User: Which surface does this 92-residue minibinder cover on its target, a bacterial Thoeris ThsB TIR-like domain protein?

Target: MKKKIFVSFDFDNDKKLKDFIIGQSRLPDSPFEVIDNSLKEAAPERDWEVKANTAIKRSDIVIVMVGPQTYRAGGVLKEIKMARDADKKVVQVIGYKDGNYTAVPGAGQLYRWNWENLKKLLS

Starting binder: MSSKERYKELIAELLRLKEEDEEKFAEKVRKVLRKIARKLERRAKRTGSKKLAELAEMIKHYVDDQEPDMLLGLIVYVVEKAGKDKGLDLIQ

The two are predicted to dock like this:
Amino acid sequence: MKKKIFVSFDFDNDKKLKDFIIGQSRLPDSPFEVIDNSLKEAAPERDWEVKANTAIKRSDIVIVMVGPQTYRAGGVLKEIKMARDADKKVVQVIGYKDGNYTAVPGAGQLYRWNWENLKKLLS
Amino acid sequence: MSSKERYKELIAELLRLKEEDEEKFAEKVRKVLRKIARKLERRAKRTGSKKLAELAEMIKHYVDDQEPDMLLGLIVYVVEKAGKDKGLDLIQ
């Protein structure tokens, strides 16, 4: 069975990273699926916190995609807290090759974004 | 051979290279992305498509700076995102 991941990222700066990991999840040898927590267009009673919390509870692991501003992204910080409150493992994956990131305090172990690490985390 | 079959063969070839020769895998994935970016640019110029132009710019922004495994995911994403544009064959 494929592991279900919740992807947390700085929406304003790093949303392309989510697109990349979704692409990886669709490869034939992928050990994981990305939980779709994207909301369709803003619903009249959108409550992203409730929907994020529900998706995190359905996940096997929370992965924070880390860029240079992620440590101050309020949505990411709230999602990390939700994951801890739900006893979900949280890890960080570096989103950019040349050091353009800052680790998020309290978001778990930091990994390079490569297939070997993803398979170790998600097998 | 259809474009869908060529795409599947390309993905299978890249996955085989990833297991057999990481250096050739890295070279091939970047070469494929650069070809895709050129095709997207040419189509965007002809049609005025901002979507295709943005996809091409995204590829050019990342192709040299990201891990090859991440770039393989980018190939999948871009082909899926652009695949609804009729008559566009990104794989040749």

Reply: It covers the target helix running through Phe20, Gly23 and Arg26, the following loop of Leu27, Pro28 and Asp29, and the stretches from Gly95 to Lys97 and Arg112 to Trp115. All structures and binding outcomes here are computed, not measured. Each mutant is compared with the parent sequence, meaning the best design so far.

User: Is L74M affinity-enhancing, affinity-reducing or neutral?

Reply: Neutral, as predicted. In the binder's fourth helix, leucine and methionine both rest against target Phe20. Binder Glu67 gains contact with target Trp113, but the parent sequence stays.

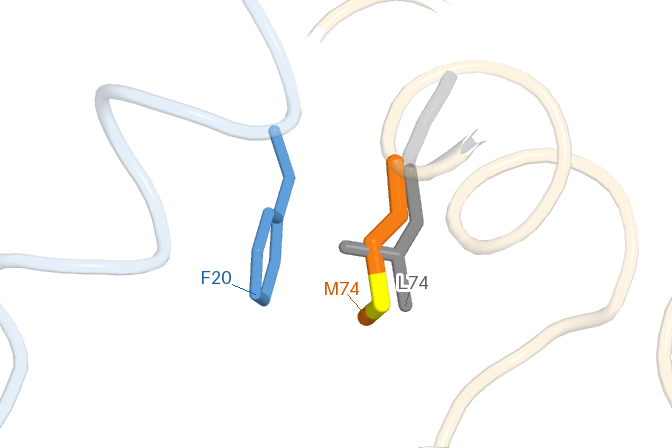
L74M beside target Phe20, with the old side chain gray, the new one orange and target residues blue. Throughout, dashed lines are the polar contacts of just the one model drawn; the description keeps to bonds found in a majority of the models.

User: Would E80S help or hurt the interaction?

Reply: Neither, in the prediction. The fourth-helix glutamate forms a salt bridge with target Arg26. Serine offers a hydrogen bond instead, and binder Val76 also meets that arginine, which may compensate. Glu80 stays.

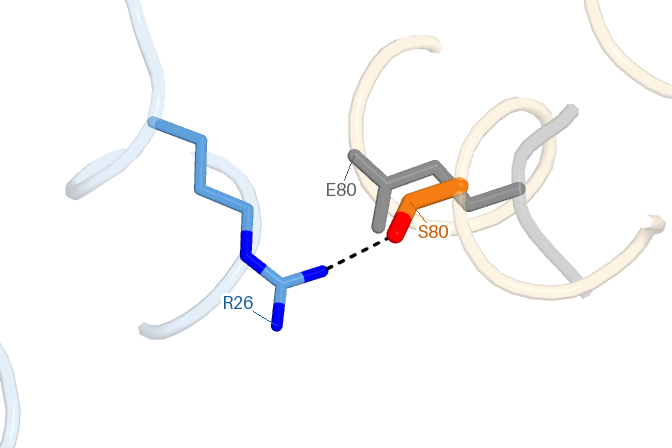
E80S beside target Arg26.

User: Would swapping the parent sequence for the M70F mutant improve binding?

Reply: No, it is a predicted setback. Binder Met70, in the fourth helix, lies against target Phe20 and Trp113. With phenylalanine the binder cannot be placed reliably; perhaps a rigid ring fits less readily than a flexible chain.

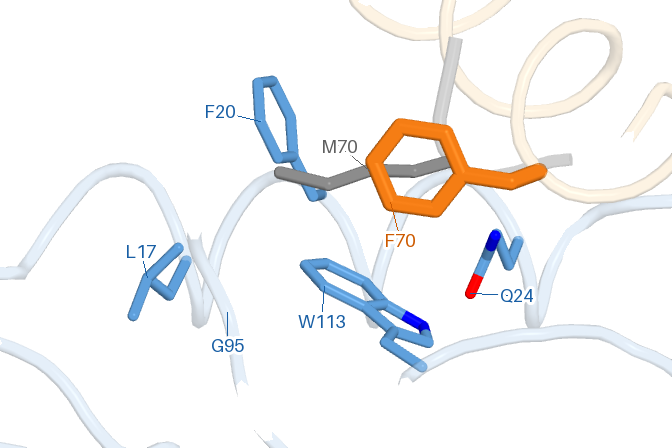
M70F among target Leu17, Phe20 and Trp113.

User: K18R: good idea or bad idea for binding?

Reply: Good idea; predicted affinity rises sharply. Both side chains reach from the first helix to pair with target Asp29 and lean on Trp115. Arginine's flat, charged end may serve the carboxylate and the aromatic ring better. Nearby, binder Ile11 gains target Leu27, binder Leu15 gains Asp29, and binder Glu19 hydrogen-bonds to Trp115. This mutant becomes the parent sequence.

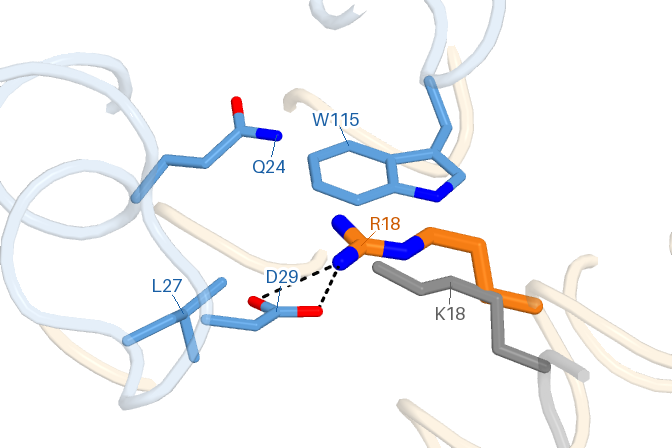
K18R beside target Asp29 and Trp115.

User: What happens to binding with R18W?

Reply: It is expected to fall steeply. Tryptophan lacks the charge for arginine's salt bridge with target Asp29, a plausible cause, though no dependable bound arrangement emerges to check. Arg18 stays.

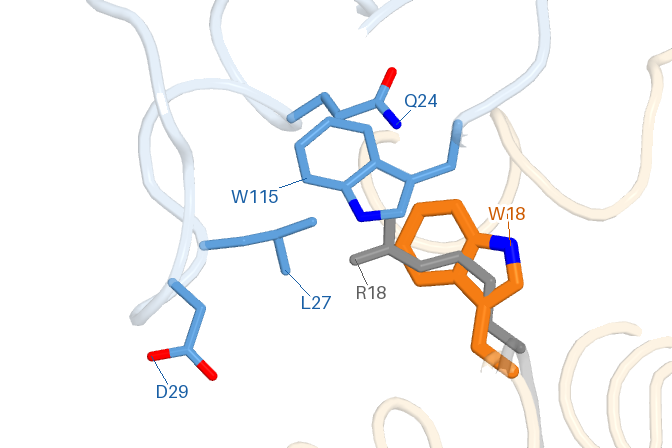
R18W beside target Asp29 and Trp115.

User: How would you classify I11M?

Reply: As affinity-reducing, by computation. The first-helix isoleucine covers target Leu27 and Pro28, while methionine only grazes Leu27, suggesting a looser fit against this loop. Binder Tyr77 also loses its hydrogen bond to target Asp19.

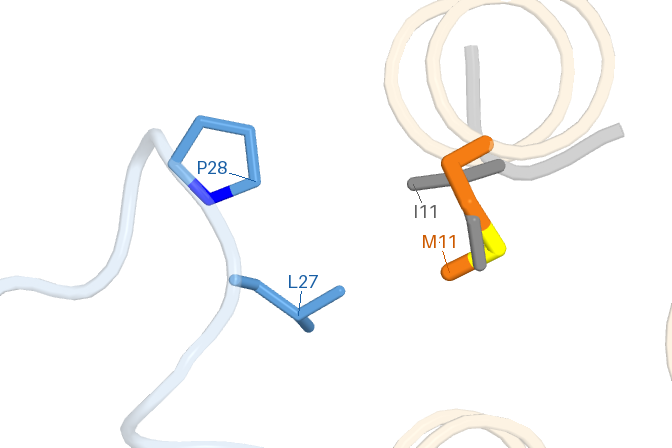
I11M beside target Leu27 and Pro28.

User: Does G73S help or hurt?

Reply: It hurts predicted binding badly. Binder Gly73, in the fourth helix, just brushes target Phe20, Gly23 and Gln24. Serine yields no trustworthy complex, possibly because the helices approach too closely for even a small side chain.

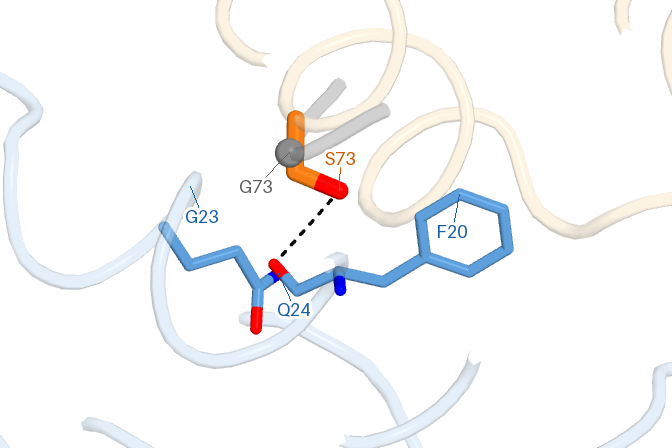
G73S facing target Phe20, Gly23 and Gln24.

User: Would D69N improve on the parent sequence?

Reply: No, it is modelled as a lateral change. Binder Asp69, in the fourth helix, touches target Asn114 and Trp115 and hydrogen-bonds to the latter's backbone. Asparagine instead bonds to target Gln24 and touches Trp113 and Asn114. A hydrogen bond to target Gly95 also passes from binder Gln66 to Glu67. The exchanges seem to balance, and Asp69 stays.

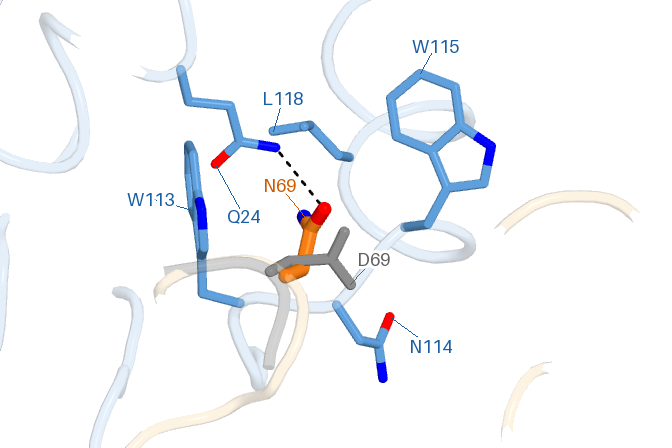
D69N among target Gln24, Trp113, Asn114 and Trp115.

User: Is M70F a good or bad idea with Arg18 in the binder?

Reply: Bad idea; computed binding drops. Methionine here contacts target Leu17, Phe20, Ile21 and Trp113. The ring gives up Leu17 and reaches target Met65 and Gly95, but that wider reach apparently does not mean a better fit.

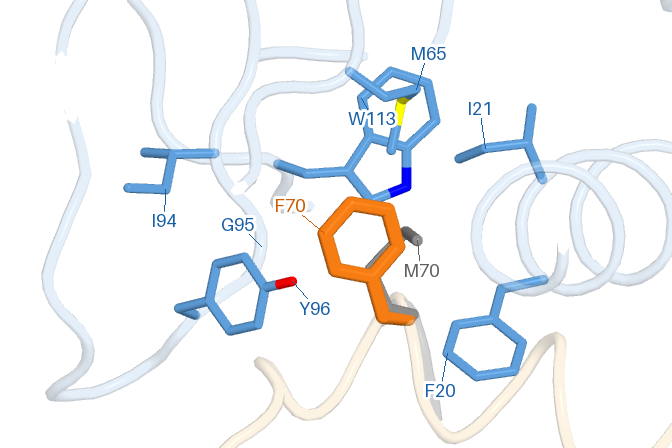
M70F among target Phe20, Ile21, Met65, Gly95 and Trp113.

User: What does I11P do to binding?

Reply: It is expected to stay put. Proline keeps target Leu27 and loses Pro28, while binder Tyr77 moves its hydrogen bond from target Asp19 to Lys16. Proline often strains helices, but it holds Leu27 more closely than methionine does, which may explain the tolerance. Ile11 stays.

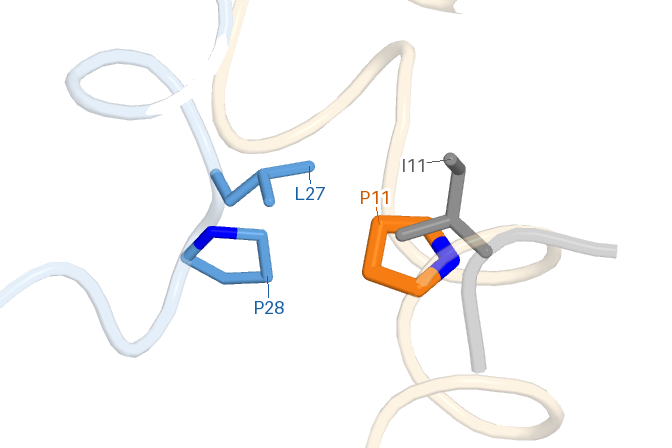
I11P beside target Leu27 and Pro28.

User: Is D69S enhancing, reducing or neutral?

Reply: It reduces predicted affinity. Serine keeps the contact with target Asn114 and the bond to Trp115's backbone, and its own backbone bonds to target Gln24. However, it no longer nestles against Trp115, nor gains Trp113 as asparagine does. Binder Glu19 also sits near the like-charged target Asp29. Either could contribute.

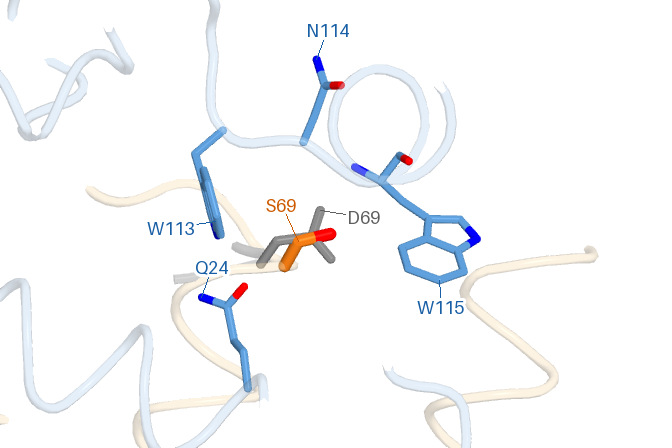
D69S among target Gln24, Asn114 and Trp115.

User: Would L74M help or hurt in the current parent sequence?

Reply: It helps, according to the prediction. Methionine again replaces leucine against target Phe20, and now binder Tyr77 joins it there, giving up its hydrogen bond to target Asp19. Fuller enclosure of the ring may explain why a mutation that is neutral in the starting binder pays here. It is carried forward with K18R.

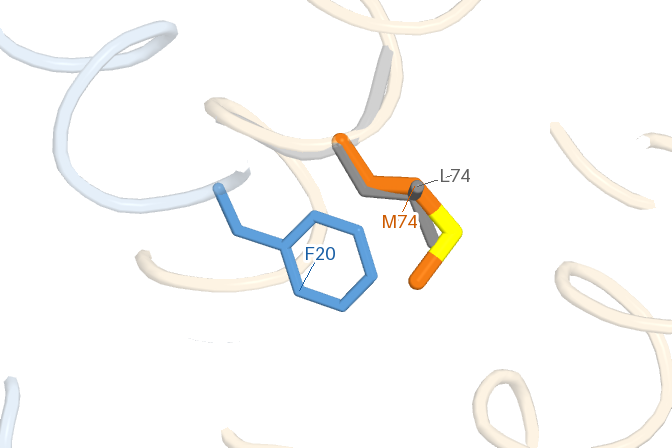
L74M against target Phe20.

User: Would switching to the V76L mutant be an improvement?

Reply: No, a computed setback. The fourth-helix valine sits against target Gly23 and Leu27. Leucine keeps both and adds Arg26, but binder Ile11 loses target Leu27 and Pro28. The longer side chain may crowd that loop away from the first helix.

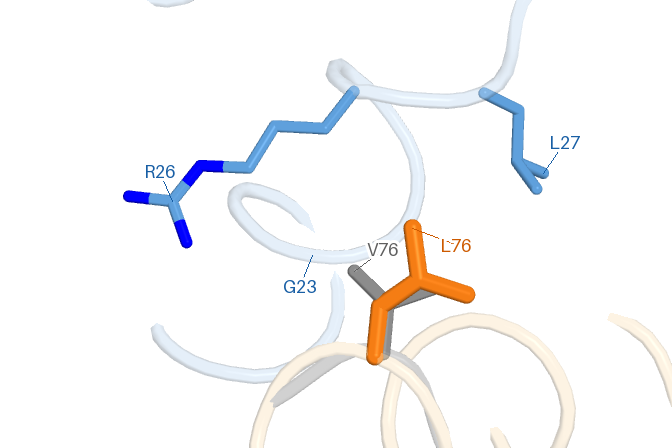
V76L beside target Gly23, Arg26 and Leu27.

User: Y62L: good idea or bad?

Reply: Good idea; modelled affinity rises. The third-helix tyrosine touches target Lys16 and Phe20, whereas leucine keeps only Phe20. The benefit may be indirect, at target Lys97: binder Gln66 now bonds to its backbone, binder Glu67 rests against it, and the like-charged binder Arg30 is no longer close. Binder Asp65 does lose a backbone bond there. Y62L joins the parent sequence.

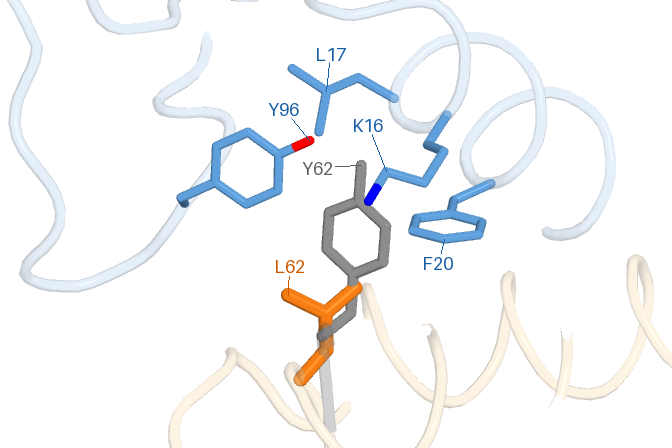
Y62L near target Lys16, Phe20 and Tyr96.

User: What happens with R18K now?

Reply: Predicted binding goes far down, and the binder's placement becomes uncertain. Lysine can reach target Asp29 and Trp115, as it does in the starting binder, so arginine's advantage seems to involve shape and hydrogen bonding beyond charge alone.

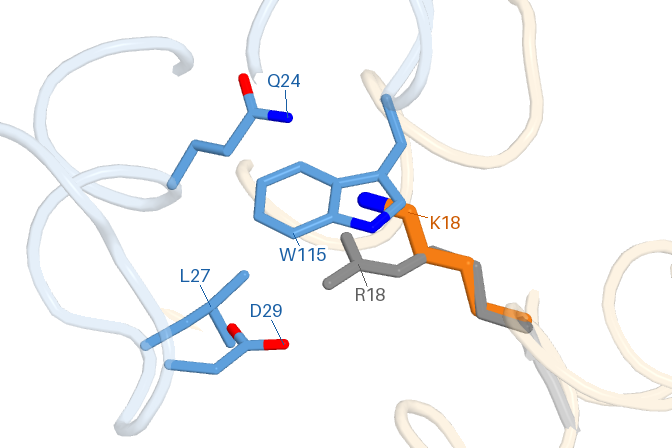
R18K, laid onto the parent's pose, beside target Asp29 and Trp115.

User: How does R18A classify?

Reply: Strongly affinity-reducing, as computed. Alanine makes no stable target contact, forfeiting both Asp29 and Trp115, presumably because it is short and uncharged. Binder Glu19 also loses its hydrogen bond to Trp115.

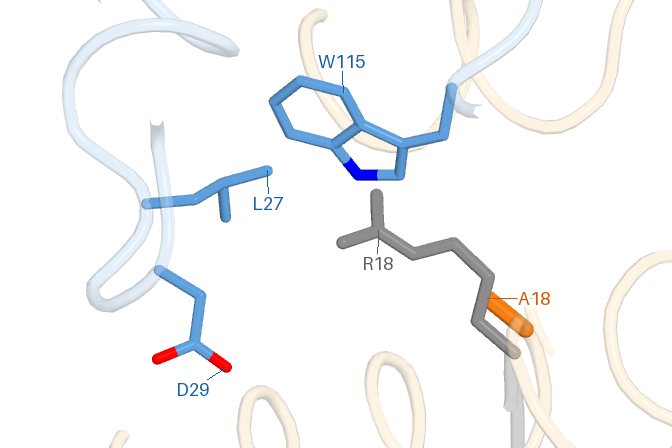
R18A near target Leu27, Asp29 and Trp115.

User: Would L15F help or hurt?

Reply: It is predicted to hurt greatly. The first-helix leucine fits against target Pro28 and Asp29; phenylalanine trades Pro28 for Leu27. Hydrogen bonds from binder Glu19 to target Trp115 and from binder Gln66 to target Lys97 disappear, suggesting that the bulk shifts the wider interface.

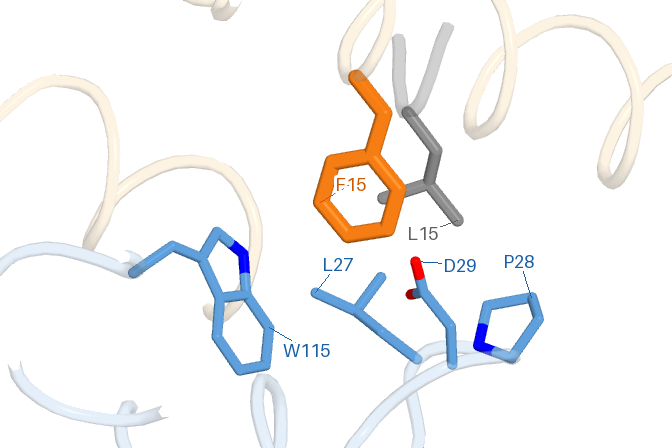
L15F beside target Leu27, Pro28 and Asp29.

User: Would M70Y improve on the parent sequence?

Reply: No, it is a large predicted setback. Tyrosine keeps methionine's partners, target Phe20 and Trp113, and adds Leu17. But binder Leu62 leaves Phe20, and binder Gln66 and Glu67 lose target Lys97, which pairs with binder Asp65 instead. As with phenylalanine, a ring seems to suit this pocket poorly.

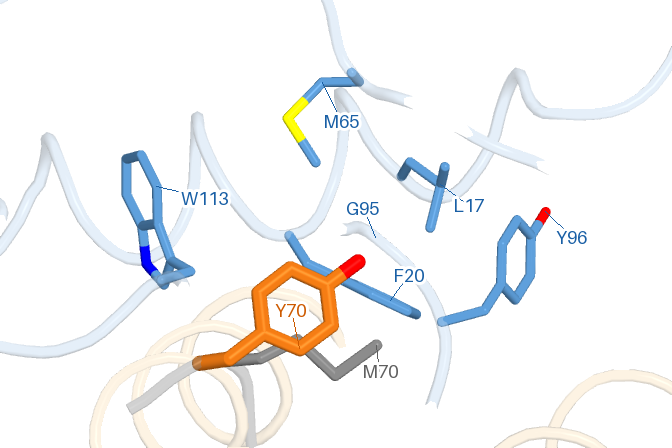
M70Y among target Leu17, Phe20 and Trp113.

User: Which design ranks best overall?

Reply: K18R/Y62L/L74M, with a confidently modelled interface and predicted binding far better than the starting binder's.

Its sequence: MSSKERYKELIAELLRLREEDEEKFAEKVRKVLRKIARKLERRAKRTGSKKLAELAEMIKHLVDDQEPDMLLGMIVYVVEKAGKDKGLDLIQ

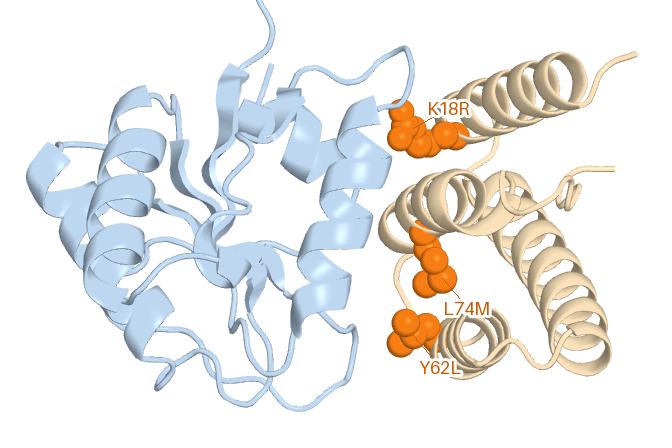
The final complex, with the target pale blue, the binder pale orange and the K18R/Y62L/L74M side chains as orange spheres.

User: What does this target want from a binder?

Reply: The predictions most clearly favor arginine at binder position 18, spanning target Asp29 and Trp115, and glycine at 73, facing the target helix. Around target Phe20 they favor nonaromatic hydrophobic side chains at binder positions 62, 70 and 74: leucine, methionine and methionine. Along target Leu27 and Pro28, they favor the moderate size of binder Ile11, Leu15 and Val76, though proline is tolerated at 11. Some polar positions allow alternatives, with aspartate or asparagine at 69 and glutamate or serine at 80.

They argue against replacing binder Arg18, even with lysine, and against aromatic rings at 15 or 70, serine at 69 or 73, and longer side chains at 11 or 76. Extra bulk can add a local contact while costing others across the interface.